The target is the ligase-associated DNA damage response endonuclease PdeM from Xanthomonadales.

Target sequence: MLETLDIELAGEPVRLLADRAMYWPARRRLFIADLHLGKADTFRAAGIALPRGGTALDLSRISASVDATGATSVWVLGDMLHGRADLSSWRAAWEDFRKLHPRLSIAVVDGNHDRALQQARLDIERLGDAVHDGPFVLRHDPALDPRGHVLCGHLHPVLKLPGQPRTQAFWLQPGCTILPAFSAFTGGYLLRLGEGDSAVLCNGSALLAVGAH

Starting minibinder: MTDQESFQEVLKDVIEEHRREGREVLEVFVDYENRTYALYKKDGRHEYWVELPDKSWRKVEPD

Backbone model:
Amino acid sequence: MLETLDIELAGEPVRLLADRAMYWPARRRLFIADLHLGKADTFRAAGIALPRGGTALDLSRISASVDATGATSVWVLGDMLHGRADLSSWRAAWEDFRKLHPRLSIAVVDGNHDRALQQARLDIERLGDAVHDGPFVLRHDPALDPRGHVLCGHLHPVLKLPGQPRTQAFWLQPGCTILPAFSAFTGGYLLRLGEGDSAVLCNGSALLAVGAH
Amino acid sequence: MTDQESFQEVLKDVIEEHRREGREVLEVFVDYENRTYALYKKDGRHEYWVELPDKSWRKVEPD
């Protein structure tokens, strides 16, 4: 069972999932950031022995989150693909995932790789650099926007509390929420929370809110 | 506001120690189970090292 934490962002109810995703019930929409499809598969094809993970595991984690929430759409907040990764190593996993969720719409908010995404033919809607929807503005990079509360990724935020391992986190700021990286095989930034900041640590099984609201 | 540091900045002393042993860091990341790994290149081959709770590092052996 996937642990969740309900919060409000700009007065709008959202659900944070321990497995590094955010669910927006009013749209039945799952948000994830920094998916990097193909990164681990590319390294393994080159003979690099990686720890557990990769495209198939990340797709199964998306499936589990969709099943747990009832999401009808998934929006990826940038870095959907790992560069110009060779699709042959993981296309079958993608096709199996799509067969499990034939009605699930999948979109990306990141105009920088439009040509690569089009050529990959993955049935993914490209939404451009920023999307305003209700109280939110969806982007890849952190920013402030007068149209609404920004939801984004890019920084791969991680927090280290005394006695705890480095843990991915949602970083909650006035006007901007930065999602943790969904993929494990990326670098990141270690945050040090000061007064006035808050975060929700997520380790795959549990969530922990820290800081002031 | 909280300051932020990249993983390579946070671990620069460890990375330098490994560099003296012939390892070039390629990536530092936290996995799905919140363990910190460093990917190194040494003598044309890749190695993963994992940080243990006592802050020492252990090479991950293939099985």

Every structure and outcome here reflects how a prediction model sees the interface, and none comes from an experiment.

## Mutant 1: F29I

Binder F29, on the first strand, rests against the target's P51 and F185. With isoleucine there, predicted binding is reduced. The mutant cannot be placed reliably on the target, so its contacts are unknown. A flat ring probably suits these proline and phenylalanine neighbours better than a shorter, branched chain does.

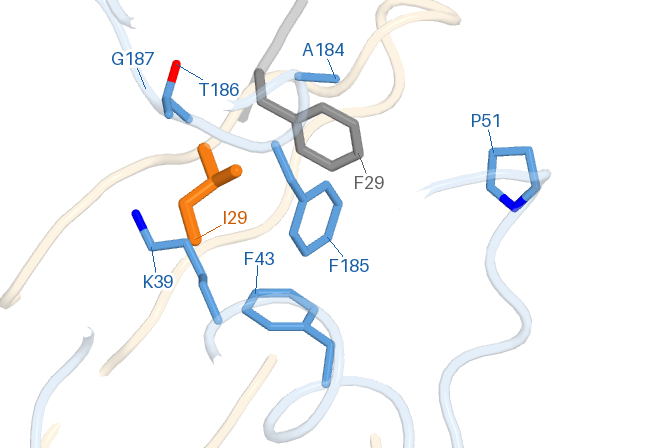
F29I near target P51, F185 and T186, with the old side chain in gray, the new one in orange and target residues in blue. Dashes in these pictures mark polar contacts in a single prediction; some don't hold up in repeat predictions, and the text doesn't count them.

## Mutant 2: E5M and N34T

In the binder's helix, E5 forms a salt bridge with target R192 and a backbone hydrogen bond with L190. N34, on the second strand, hydrogen-bonds to target Q168 and touches P165, T167 and N203. The pair is predicted to be harmful. No dependable complex emerges, and although both mutations put a polar contact at risk, neither can be singled out.

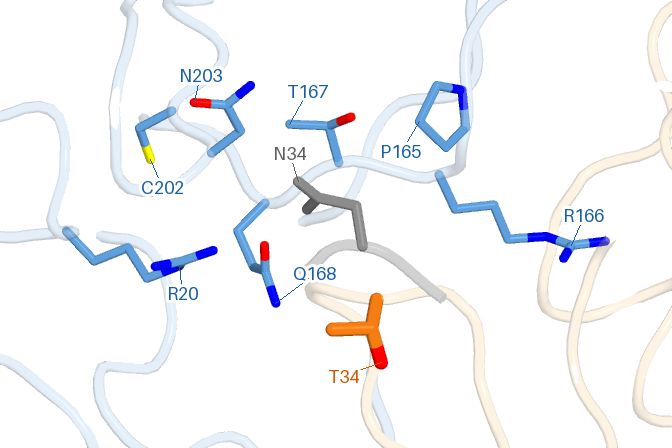
N34T laid onto the earlier design's pose, beside target P165, T167 and Q168.

## Mutant 3: F7N and N34L

Helix residue F7 lies against target V158, G187 and G188, while N34 again starts out bonded to target Q168. Predicted affinity falls, and the binder's placement is uncertain. Losing the ring's packing or the amide's hydrogen bond could each be responsible.

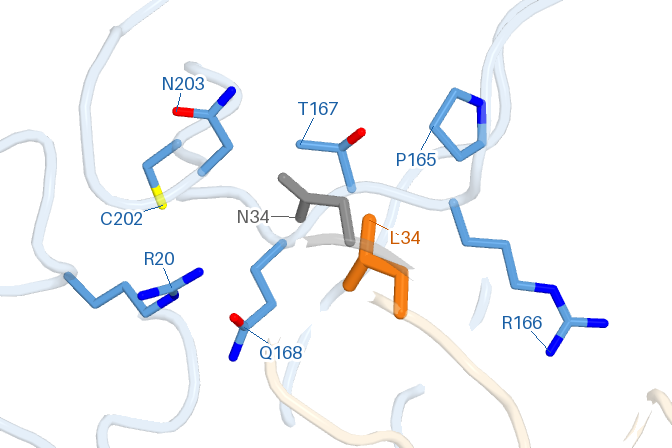
N34L with target P165, T167, Q168 and N203.

## Mutant 4: F29V

Valine now replaces the ring that meets target P51 and F185. The predicted effect is negative, again without a trustworthy structure. Together with F29I, this suggests that hydrophobicity alone is insufficient here, and that size or aromatic shape matters.

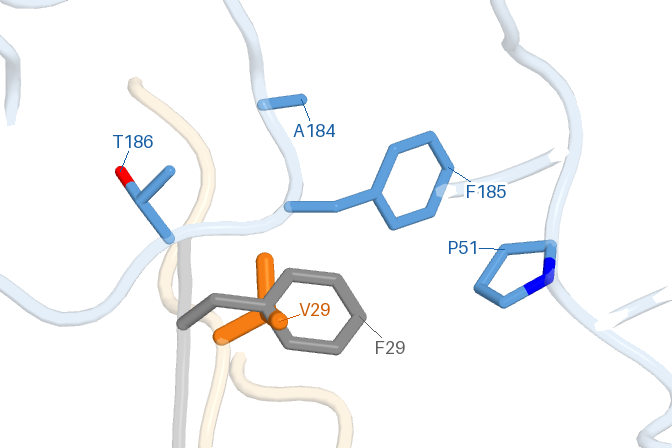
F29V laid onto the earlier design's pose, near target P51 and F185.

## Mutant 5: E51P

E51, on the binder's third strand, makes a salt bridge with target R166. Proline reduces predicted binding. There is no reliable model to inspect, but proline removes both the charge and a backbone NH, so it may disturb the sheet as well as the ion pair. The starting sequence remains the best design so far.

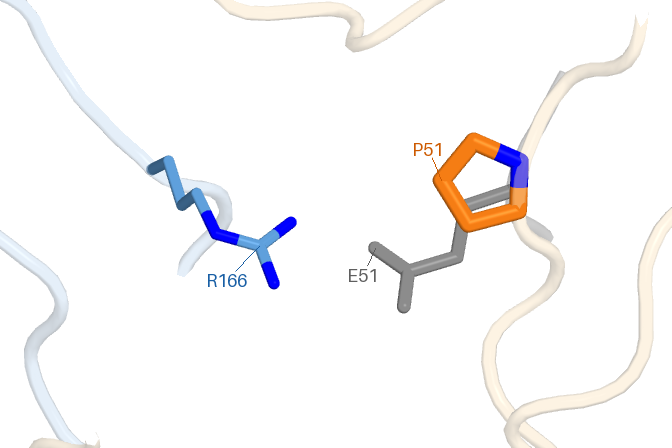
E51P next to target R166.

## Mutant 6: V10D

V10 sits in the binder's helix, touching target L190. With aspartate, predicted affinity rises, and V10D is carried forward.

D10 still touches L190 and adds salt bridges to target K160 and R166. Valine could not pair with either charge, which is the likely explanation. The start of the helix also rearranges its contacts: binder D3 gains hydrogen bonds to target H156 and G187, while the backbone bonds to target R192 and L190 disappear.

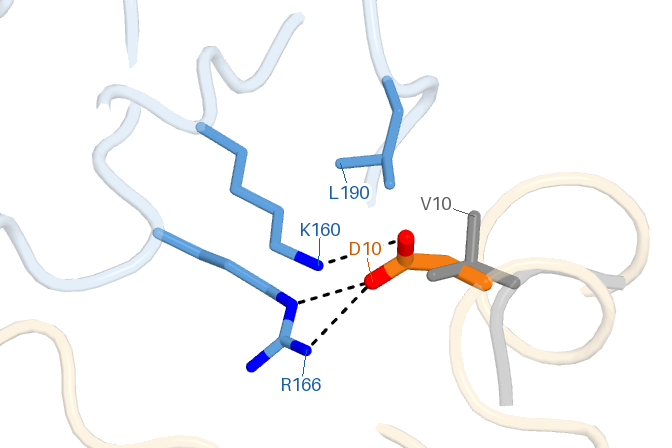
V10D among target K160, R166 and L190.

## Mutant 7: D3A

Binder D3 now hydrogen-bonds to target H156 and the G187 backbone, and also touches G188. Trimming it to alanine is predicted to be harmful. A3 meets only target G188 and Y189, and some packing is lost elsewhere, including binder L39 against target I48. A methyl group is probably too small to keep hold of H156.

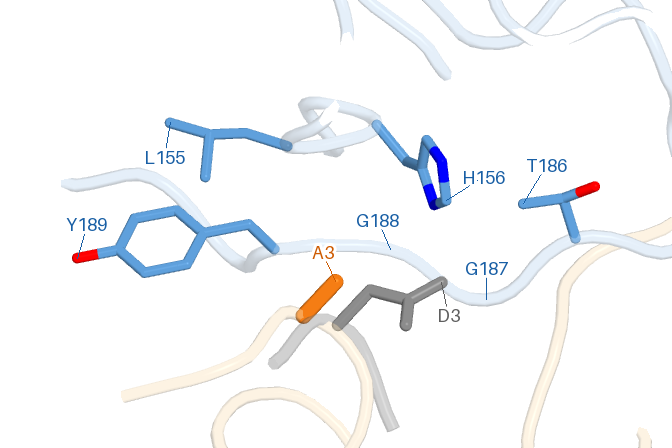
D3A with target H156, G187, G188 and Y189.

## Mutant 8: D3P and V30L

The same D3 changes along with first-strand V30, which touches target Q168 and pairs its backbone with F185 and T186. Predicted binding is improved, and both mutations join V10D in the best design so far.

P3 nestles against target L155, H156, G187 and G188, with a backbone hydrogen bond to G188. L30 keeps the backbone pairing and reaches target V158 and R166. Proline often suits the start of a helix and, unlike alanine, retains contact with H156, while leucine extends further than valine. Either or both could account for the gain.

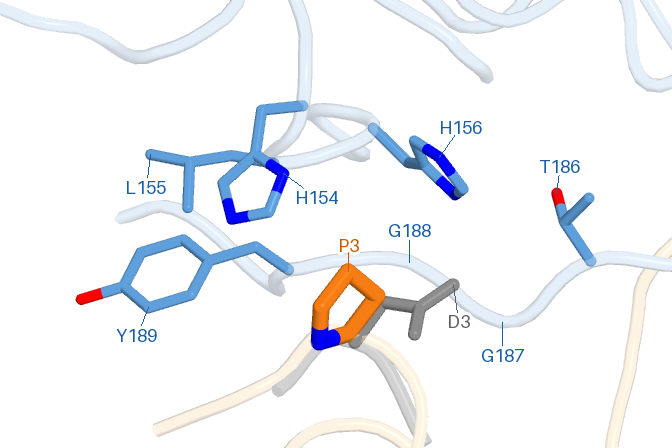
D3P beside target L155, H156, G187 and G188.

## Mutant 9: D31E and L39K

Both binder residues are on strands and make only light contact: D31 with target P51, Q168, A184 and F185, and L39 with target I48. Their replacement has a negative predicted effect. E31 settles against P51 and F185, while K39 finds no lasting partner. Pushing charges toward nonpolar surfaces may be costly, but the contacts offer no clear explanation.

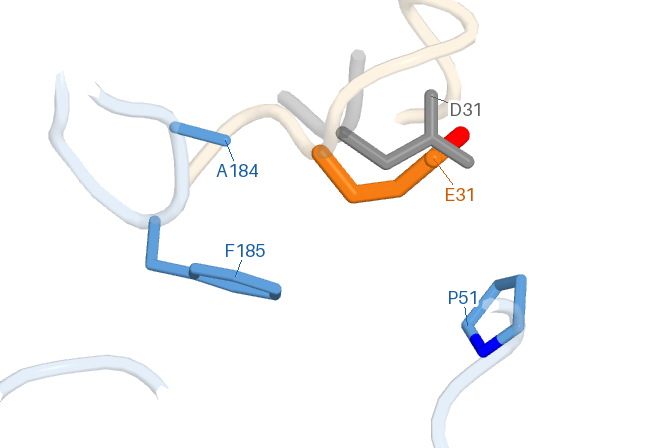
D31E near target P51, A184 and F185.

## Mutant 10: D10E

Binder D10 bridges target K160 and R166 and touches L190. Lengthening it leaves predicted binding essentially unchanged, so aspartate stays. E10 keeps R166 and L190 but loses the K160 salt bridge. An acid paired with R166 may therefore supply most of this position's benefit.

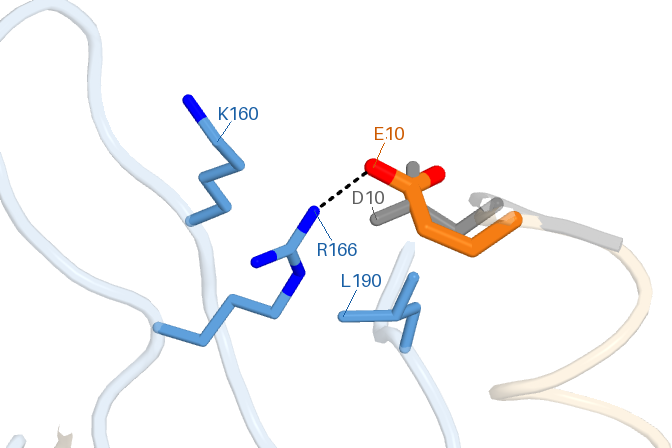
D10E with target K160, R166 and L190.

## Mutant 11: F7T and Y48L

At this stage binder F7 contacts target V158, R166, G187, G188 and L190, and third-strand Y48 lies on target I48 and L50. The double mutation is predicted to be helpful, and both changes are kept.

T7 hydrogen-bonds to the backbone of target G188, while L48 only grazes target A49 and L50. Binder F29 gains contact with L50, though P3 loses target G187 and N34 loses a bond to the target's R166 backbone. Smaller side chains may let the binder seat differently, with threonine satisfying an exposed backbone group. Their separate contributions are unknown.

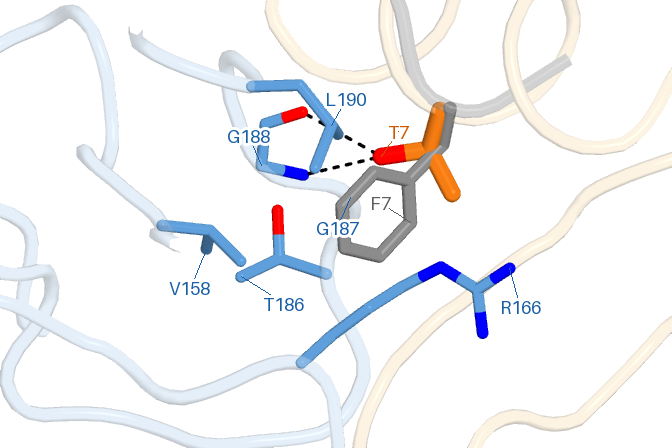
F7T near target V158, G187, G188 and L190.

## Mutant 12: T7K

Lysine replaces the threonine that bonds to target G188. Predicted affinity falls sharply. K7 has no consistent contact with the target, and binder P3 loses its hold on target H156 and G188. A long, positive side chain plausibly fits poorly near the target's R166 and dislodges the start of the helix. Bulk alone is a less likely cause, since phenylalanine is accommodated in earlier designs.

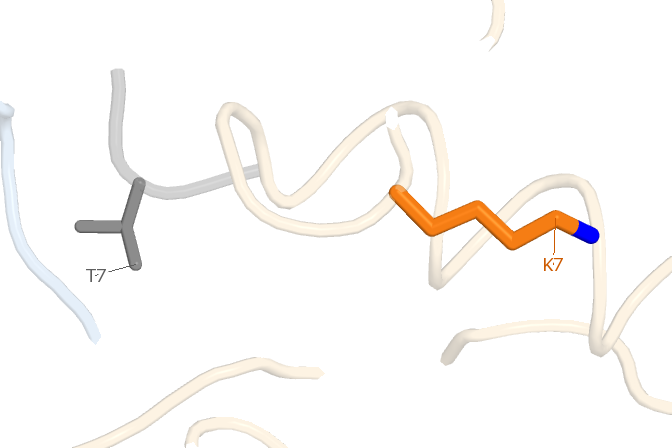
T7K, with the old binder laid onto the new pose and no target residues drawn.

## Mutant 13: H46P

H46, on the binder's third strand, leans on target I48. Proline is predicted to be harmless but brings no clear gain, so histidine stays. P46 touches I48 too, suggesting that this spot needs only modest packing. Compare E51P: the predicted cost of a proline depends on its site, even within one strand.

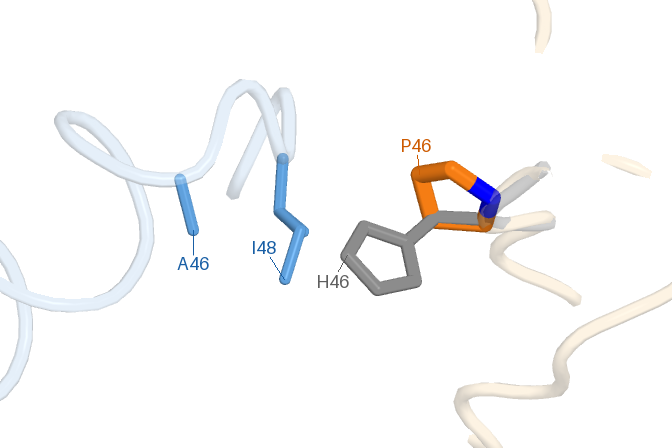
H46P beside target A46 and I48.

## Mutant 14: N34I

Binder N34, which hydrogen-bonds to target Q168 and touches P165 and T167, now changes on its own. Predicted binding is greatly reduced.

I34 contacts target P165, T167 and N203, but its side chain cannot bond to Q168. Nearby, binder Y32 loses a hydrogen bond to the backbone of target G54. Nonpolar packing apparently cannot substitute for the amide. That reading also fits the mutants containing N34T and N34L, although each carries a second mutation.

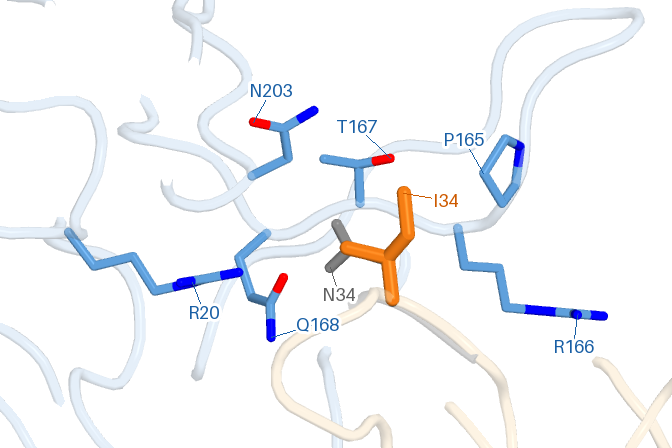
N34I among target P165, T167, Q168 and N203.

## Mutant 15: D10P and L30F

Binder D10 holds the salt bridges to target K160 and R166, while L30 touches target V158 and R166. Together, these mutations are predicted to be harmful, and neither is kept.

P10 merely brushes R166. F30 preserves the backbone pairing with target F185 and T186 but trades V158 for G187, and binder P3 loses its contact with target H156 and its bond to G188. Removing the acid and putting proline inside a helix is a plausible cause, though the larger ring may also contribute.

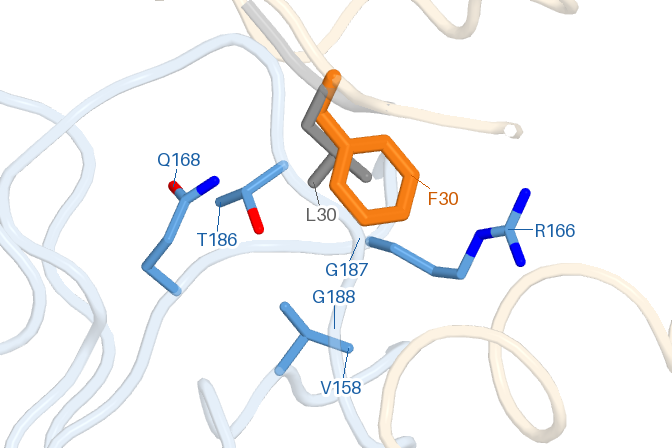
L30F with target V158, R166, T186 and G187.

## The final design

Mutant 11 is the best overall. It carries D3P, F7T, V10D, V30L and Y48L, its interface is modelled with confidence, and its predicted binding is far better than that of the start.

Final sequence: MTPQESTQEDLKDVIEEHRREGREVLEVFLDYENRTYALYKKDGRHELWVELPDKSWRKVEPD

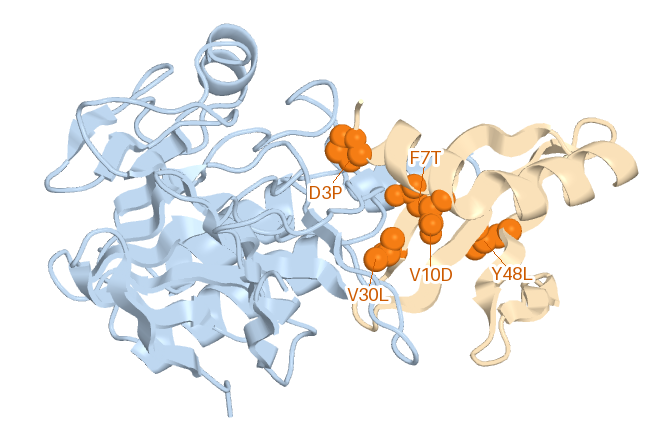
The whole final complex, with the target in pale blue, the binder in pale orange and side chains that differ from the start as orange spheres.

## What this target wants

Along the binder's helix, the predictions favor an acid at position 10, facing target R166 and K160. They also favor designs with proline at 3, against target L155 and H156, and threonine at 7, bonded to target G188, though each enters alongside another mutation.

On the sheet, they favor an aromatic ring at 29 beside target F185, asparagine at 34 for target Q168, and glutamate at 51 for target R166. Leucine fits at 30, where the backbone pairs with target F185 and T186. Binder Y32 makes broad contact around target L57, D58 and R61, and E27 pairs with target K39, but no mutant tests either. Position 46 tolerates proline, and 48 need not be aromatic.

The predictions argue most strongly against lysine at 7 and isoleucine at 34. They also disfavor smaller branched residues at 29, alanine at 3, proline at 51, and the pairs D31E with L39K and D10P with L30F.